# Mutating a nanobody against ClpS

Target, the bacterial ATP-dependent Clp protease adaptor ClpS: MNSGWETYSPVVDEQTKTEKSPSDSTTLDSPMRVILFNDDIHTFDEVIAQLIKATGCTSSKAEALAWEVHTTGKAVCYEGELSECLRVSGVLEEIGLHTQIEP

Starting nanobody, numbered sequentially along the chain: QVQLVESGGGLVQAGGSLRLSCAASGATGSLYAMTWFRQAPGKEREFVAAVRTSSGSTTYLPSVKGRFTISRDNAKNTVYLQMSSLKPEDTAVYYCGGLRSSSFRNNRDYYYWGQGTQVTVSS

Here is the predicted structure of the unmutated complex.
Amino acid sequence: MNSGWETYSPVVDEQTKTEKSPSDSTTLDSPMRVILFNDDIHTFDEVIAQLIKATGCTSSKAEALAWEVHTTGKAVCYEGELSECLRVSGVLEEIGLHTQIEP
Amino acid sequence: QVQLVESGGGLVQAGGSLRLSCAASGATGSLYAMTWFRQAPGKEREFVAAVRTSSGSTTYLPSVKGRFTISRDNAKNTVYLQMSSLKPEDTAVYYCGGLRSSSFRNNRDYYYWGQGTQVTVSS
């Protein structure tokens, strides 16, 4: 199970004058965003509880997110890789909240 | 059924402080939150601060957090906005709002509104 990570691949820069190492563009995907929309069905307390359940955030953060959605119509409530955004969206939508996942 | 009257606005130099008051009368026990909004000329009304009546939880617009404090005096049915470290960008008419619905959706009809009080911050 444990594999050795000690193999070193030296970079030979013998080529011309100042050849730079290739740029490591980290191929991390851009985080996706979960957008929560307001509605006329839920109360502040219901939204706050579900935000904590879905994202694991503090109650203070959930309160702030709820007020942002209330006052502006929507808010980014989570950022992460797609699989986590799908999970968060699913938990929010368990009680009928409306969400959208965006890059 | 609820009347809200703001007071305490005025002209103040940058870096200064003001305390706004919002006296509430009528069926105030039905309110879910007391809020402050502000509106600068040519801009939409902007949320500033809220206190939820059930939990006492407070929430602030990020740009005023640490400078403004919302508080309540239940004996006087009054909500305050203590403003400090004022900036010219804080210049606006400040409105007290009473949220009369538990609904998460923001609808102008879900609030009782005061008439507003002018705050002007000079540089």
């Amino acid at each position: 199970m444990n594999s050795g990570w000690e193999t070193y691949s030296p970079v030979v820069d013998e080529q011309t004058k100042t050849e730079k190492s290739p740029s490591d563009s980290t191929t991390l995907d851009s985080p996706m965003r979960v957008i929560l929309f307001n509605d006329d069905i839920h109360t502040f307390d219901e939204v706050i509880a579900q935000l904590i359940k879905a994202t694991g955030c503090t109650s203070s953060k959930a309160e702030a997110l709820a007020w942002e959605v209330h006052t502006t119509g929507k808010a980014v409530c989570y950022e992460g890789e797609l699989s986590e955004c799908l999970r968060v969206s699913g938990v929010l939508e368990e009680i009928g909240l409306h969400t959208q996942i965006e890059p | 059924q609820v009347q809200l009257v703001e007071s305490g606005g005025g002209l103040v130099q940058a870096g200064g402080s003001l305390r706004l008051s919002c006296a509430a009368s009528g069926a105030t026990g039905s309110l879910y939150a007391m809020t402050w909004f502000r509106q600068a000329p040519g801009k939409e009304r902007e949320f500033v601060a809220a206190v939820r009546t059930s939990s006492g939880s407070t929430t602030y617009l990020p740009s005023v957090k640490g400078r403004f404090t919302i508080s309540r005096d239940n004996a006087k049915n009054t909500v305050y906005l203590q403003m400090s470290s004022l900036k010219p960008e804080d210049t606006a008419v400040y409105y007290c709002g009473g949220l009369r619905s538990s609904s998460f959706r923001n609808n102008r009809d879900y609030y009782y509104w005061g008439q507003g009080t002018q705050v002007t911050v000079s540089s």

Every structure and binding effect here is computed rather than measured.

## Design 1: L99F, S102H, F104I

The starting nanobody is the first template. In CDR3, Leu99 touches target Phe44, Ser102 touches target Thr43, and Phe104 nestles among target Asn38, Val47, Ala66 and Val69. What do these mutations do to affinity?

Result: They sharply reduce predicted affinity, and no reliable pose emerges. Branched isoleucine may fit the pocket poorly, though either new ring could also be responsible.

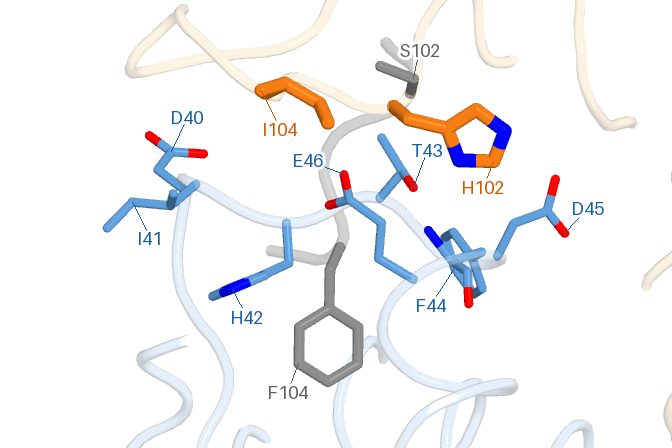
F104I and S102H near target His42, Thr43 and Phe44, with old side chains gray, new ones orange and target residues blue. Dashes in these pictures mark polar contacts in a single prediction; the text counts only contacts that most of the models share.

## Design 2: S57K, T59Y

In CDR2, Ser57 rests against target Glu63, and Thr59 against target Ala64 and Trp67. Is enlarging both a good idea for binding?

Result: A bad idea; predicted binding plummets and the pose is uncertain. Lysine could complement Glu63, but this surface may lack room for the larger pair.

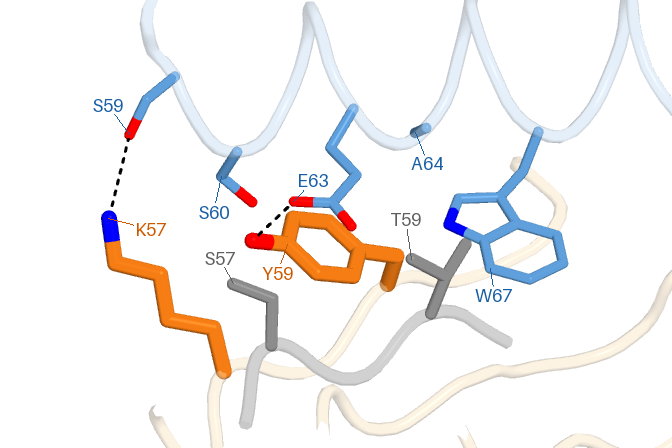
T59Y and S57K beside target Glu63, Ala64 and Trp67.

## Design 3: T35R, R105L, Y110N

Thr35 in CDR1 touches target Trp67. In CDR3, Arg105 lies against target Asp39 and Asp40, and Tyr110 hydrogen-bonds to Asp40. Do these mutations hurt binding?

Result: Yes, severely in the prediction, with no dependable pose. Arginine may crowd Trp67, while leucine offers the aspartates no complementary charge.

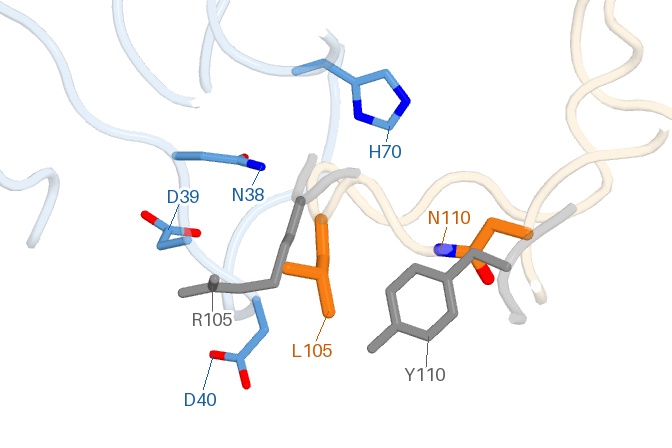
R105L and Y110N near target Asp39, Asp40 and His70.

## Design 4: S102A, F104G, R105K

Ser102 meets target Thr43, Phe104 occupies the pocket by target Val47, and Arg105 borders target Asp39 and Asp40. Do these CDR3 mutations improve binding?

Result: No, modelled binding is far worse, and the nanobody cannot be placed reliably. Glycine would leave the hydrophobic pocket empty, the likeliest cause.

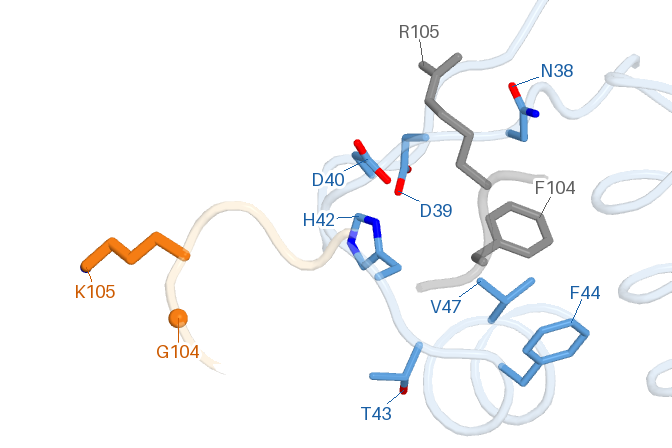
F104G and R105K near target Asp39, His42 and Val47.

## Design 5: A50W, R52L

In CDR2, Ala50 and Arg52 both touch target Trp67, and Arg52 forms salt bridges with target Asp45 and Glu63. What happens to affinity?

Result: Predicted affinity falls steeply, leaving no trustworthy pose. Leucine cannot form salt bridges, and tryptophan may overfill alanine's space.

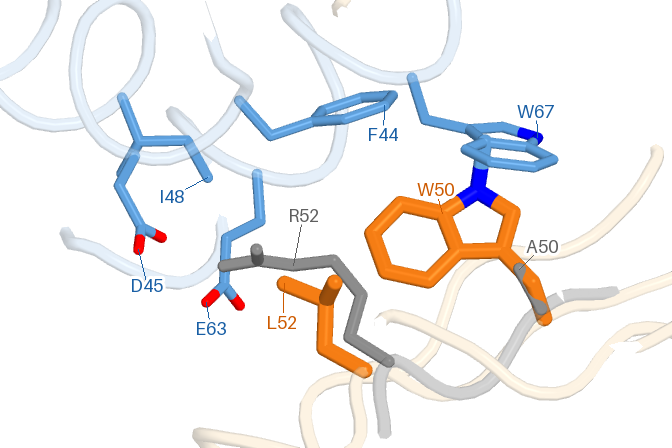
R52L and A50W by target Asp45, Glu63 and Trp67.

## Design 6: A33H, R52E

Ala33 in CDR1 sits against target Trp67, while Arg52 pairs with target Asp45 and Glu63. Good idea or bad to change them?

Result: Bad; computed binding drops greatly and the arrangement is unresolved. Glutamate probably repels the two acids, and histidine may crowd Trp67.

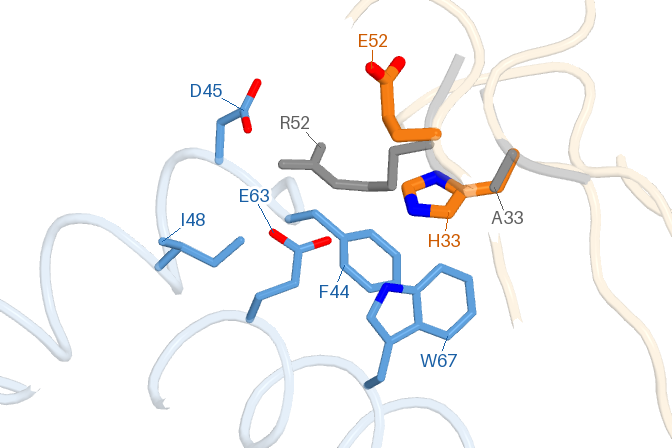
R52E and A33H near target Asp45, Glu63 and Trp67.

## Design 7: R52G, S102G, R105F

Arg52 and Arg105 each face acidic target residues, and Ser102 touches target Thr43. Does replacing all three harm binding?

Result: Yes, predicted binding suffers heavily, without a convincing pose. Removing both positive charges plausibly spoils the match to this acidic surface.

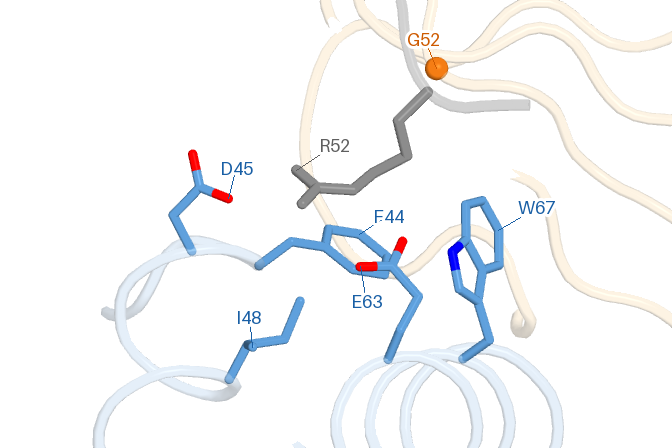
R52G near target Asp45, Glu63 and Trp67.

## Design 8: F104W, Y110F, Y111N

Phe104 holds the pocket, while Tyr110 and Tyr111 hydrogen-bond to target Asp40 and His70, respectively. Does this CDR3 combination bind better?

Result: No, it is predicted to bind far worse. Trp104 reaches further, to target Leu36, Phe37 and Leu97, but Phe110 has no lasting contact and Asn111 only grazes His70. Binder Ser103 and Arg105 also lose hydrogen bonds. Losses around the pocket may outweigh the fuller packing inside.

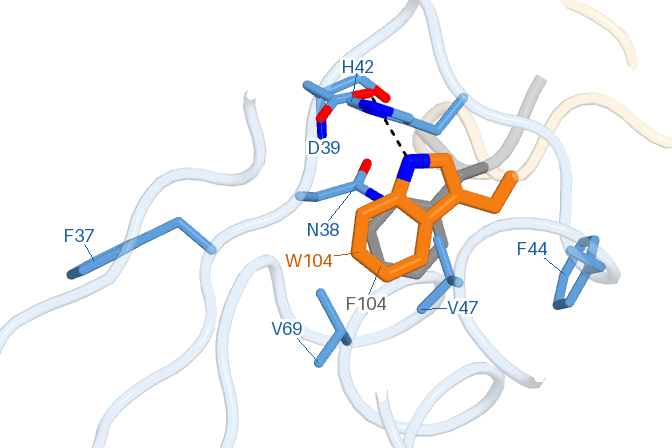
F104W among target Phe37, Phe44, Val47 and Val69.

## Design 9: A33V, R105S

Ala33 touches target Trp67; Arg105 lies along target Asp39 and Asp40. How does affinity respond?

Result: It falls greatly in the prediction, and no credible pose appears. Valine may be too bulky, or serine may leave the aspartates without a charged partner.

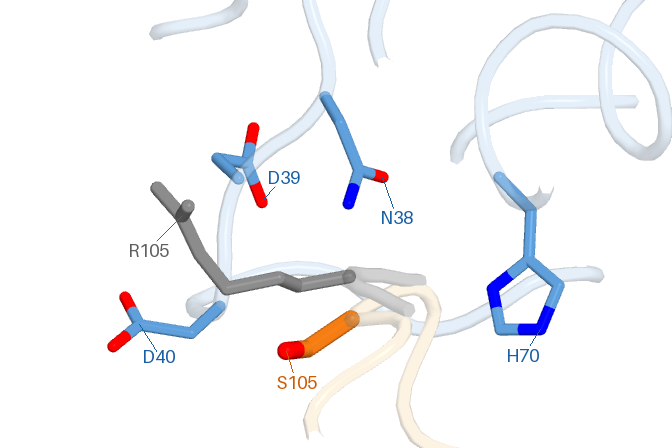
R105S near target Asp39 and Asp40.

## Design 10: S102L, R105K

Ser102 contacts target Thr43, and Arg105 contacts both target aspartates, with a backbone hydrogen bond to Asp39. Is this pair a good idea?

Result: No, predicted binding drops. Both positions keep their contacts, and Leu102 adds a backbone hydrogen bond to target Phe44. Binder Arg52 loses packing against target Glu63, but the contacts do not clearly explain the decline.

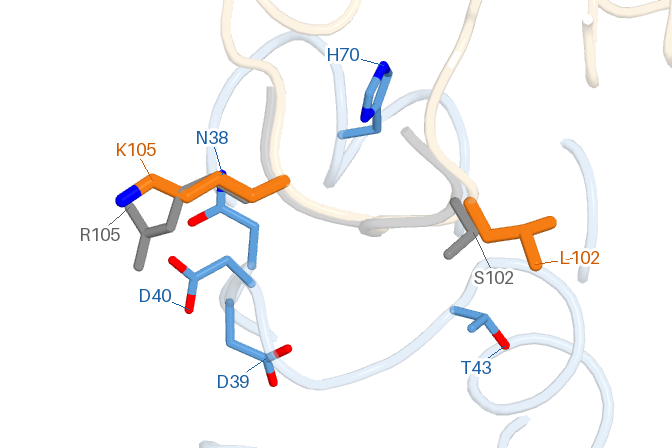
R105K and S102L beside target Asp39, Asp40 and Thr43.

## Design 11: G29S, F104M, N106F

Gly29 in CDR1 has no stable target contact. Phe104 fills the pocket, and Asn106 hydrogen-bonds to target His70 and touches target Thr71. Do these mutations hurt binding?

Result: No, they improve predicted binding, and this becomes the template. Met104 keeps the backbone hydrogen bonds to target His42 and His70 and adds packing against both, plus target Thr43 and Phe44. Phe106 leans on His70, while Ser29 makes no steady contact. Binder Arg105 gains a salt bridge to target Asp40 as Ser103 and Tyr110 lose their bonds to it. Flexible methionine may mould to the pocket, though no mutation is tested alone.

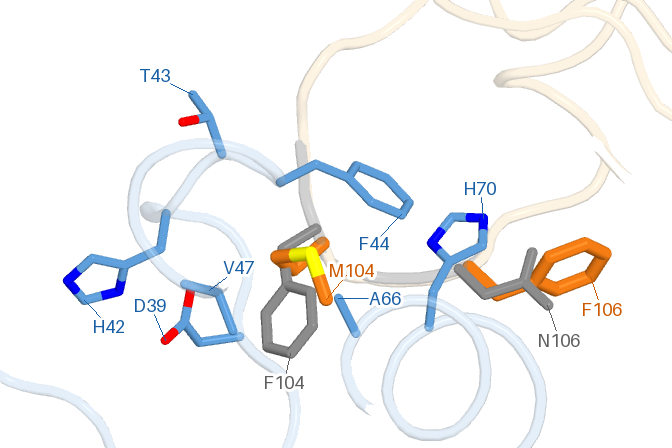
F104M and N106F near target Phe44, Val47 and His70.

## Design 12: Y32F, M104W

Tyr32 in CDR1 makes no lasting contact, and Met104 sits between target Phe44, Val47 and Val69. Do these mutations strengthen binding?

Result: Yes, modelled binding rises, giving a new template. Phe32 meets target Phe44. Trp104 extends to target Leu36, Phe37 and Leu97 and hydrogen-bonds to the backbone of target Ala66. Added hydrophobic contact probably helps, suggesting that tryptophan itself was not the problem in design 8.

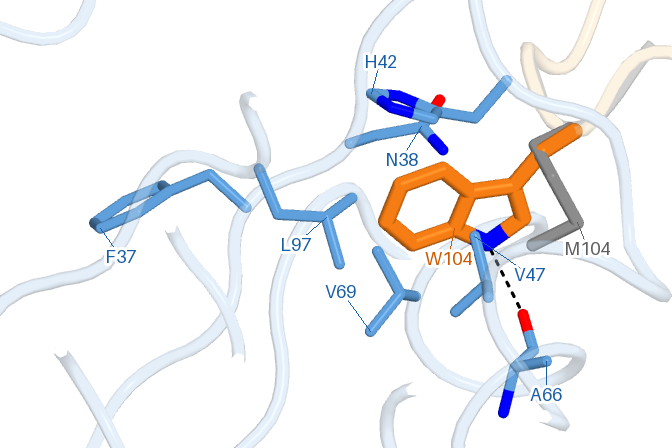
M104W among target Phe37, Val47, Ala66 and Leu97.

## Design 13: S102L, R105P

Ser102 touches target Thr43 and shares a backbone hydrogen bond with target Phe44; Arg105 shares one with target Asp39. What do these mutations do to affinity?

Result: They lower predicted affinity. Leu102 keeps serine's contacts. Pro105 still touches target Asp39 and Asp40 but loses the hydrogen bond, and binder Trp104 loses its bond to target Asn38. Proline, lacking both charge and a backbone NH, may unsettle the loop, although S102L also accompanied the decline in design 10.

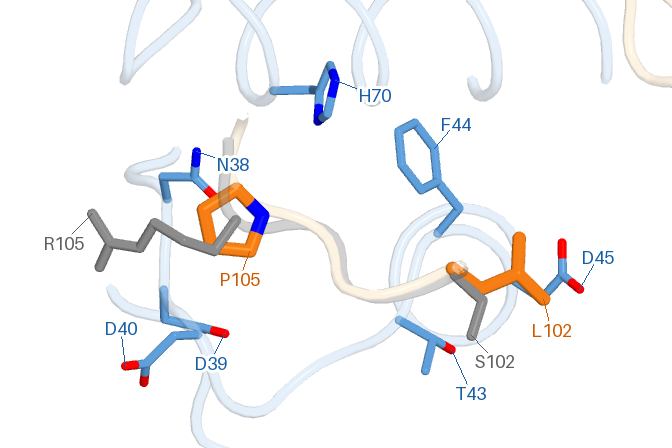
R105P and S102L beside target Asp39, Asp40 and Thr43.

## Design 14: S103G, W104M, R108E

In CDR3, Ser103 only skims the pocket's rim, Trp104 reaches deep inside, and Arg108 has no steady target contact. Good idea or bad for binding?

Result: Good; predicted affinity rises, and this becomes the template. Met104 gives up the deepest contacts but keeps backbone hydrogen bonds to target Asn38, His42 and His70. Gly103 contacts little, and Glu108 nothing consistently. The contacts do not explain the gain, though glycine might ease the loop's turn.

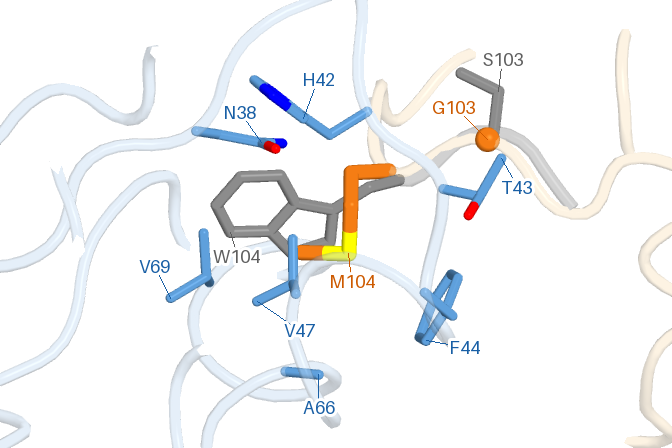
W104M and S103G near target His42, Phe44 and Val47.

## Design 15: R52K, G103N, R105Y

Arg52 bridges target Asp45 and Glu63, Gly103 brushes the rim, and Arg105 rests on target Asp40. Does changing them weaken binding?

Result: Yes, computed binding declines. Asn103 hydrogen-bonds to Asp40's backbone and Tyr105 touches target Asp39 and Asp40, but Lys52 pairs only with Asp45. Arginine's broader charged group probably spans the two acids better, and the lost charge at 105 may also matter.

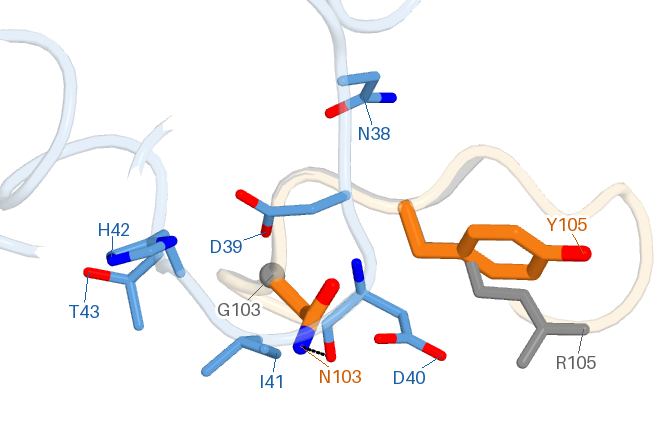
G103N and R105Y near target Asp39, Asp40 and His42.

## Design 16: F106S, Y111N

Phe106 and Tyr111 both lie against target His70, with Tyr111 also hydrogen-bonding to it. Do smaller polar residues bind better?

Result: No, predicted binding is far worse. Neither keeps a stable target contact, and a new hydrogen bond from binder Tyr110 to His70 apparently cannot compensate. Both side chains are probably too short to replace the rings.

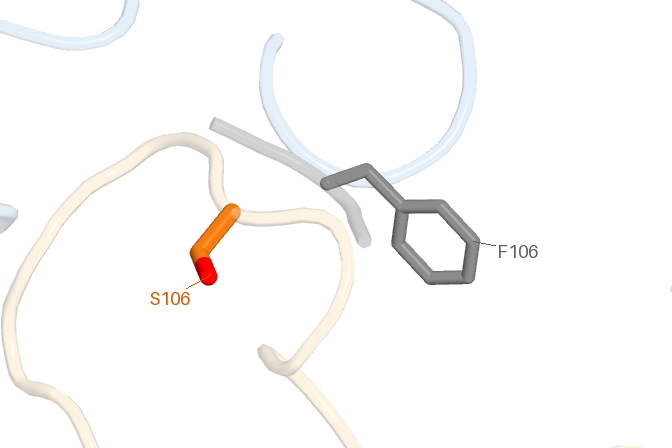
Close-up of F106S, with no target residue near enough to draw.

## The best design

Design 14 is the best overall, predicted to bind far better than the start. It carries G29S, Y32F, S103G, F104M, N106F and R108E.

Final sequence: QVQLVESGGGLVQAGGSLRLSCAASGATSSLFAMTWFRQAPGKEREFVAAVRTSSGSTTYLPSVKGRFTISRDNAKNTVYLQMSSLKPEDTAVYYCGGLRSSGMRFNEDYYYWGQGTQVTVSS

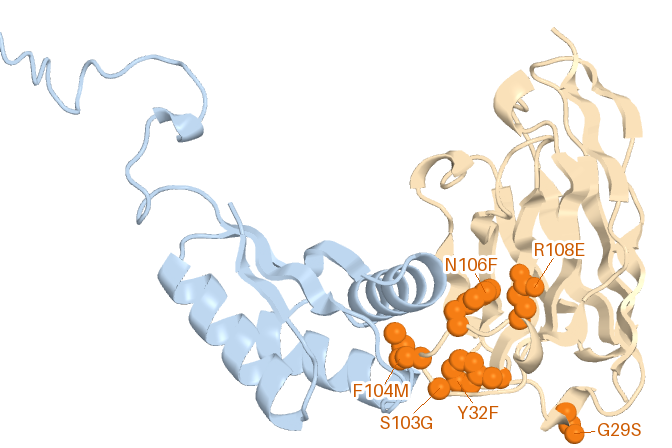
The final complex, with the target pale blue, the binder pale orange and side chains that differ from the start as orange spheres.

## What ClpS wants from a binder

The predictions favor a sizeable hydrophobic residue at binder position 104, methionine or tryptophan, in the pocket lined by target Phe44, Val47 and Val69, with backbone hydrogen bonds to target Asn38, His42 and His70. They also favor aromatic rings at binder 106 and 111 against His70, and phenylalanine at 32 against Phe44.

Target Trp67 appears best suited by compact binder Ala33, Thr35, Ala50 and Thr59, alongside framework Phe47. The acidic patches favor binder Arg52 between target Asp45 and Glu63, and Arg105 beside target Asp40.

The predictions argue against replacing either arginine, adding bulk around Trp67, or placing glycine or isoleucine at 104, leucine at 102 or asparagine at 111. Because every design combines mutations, these single-position preferences remain inferences.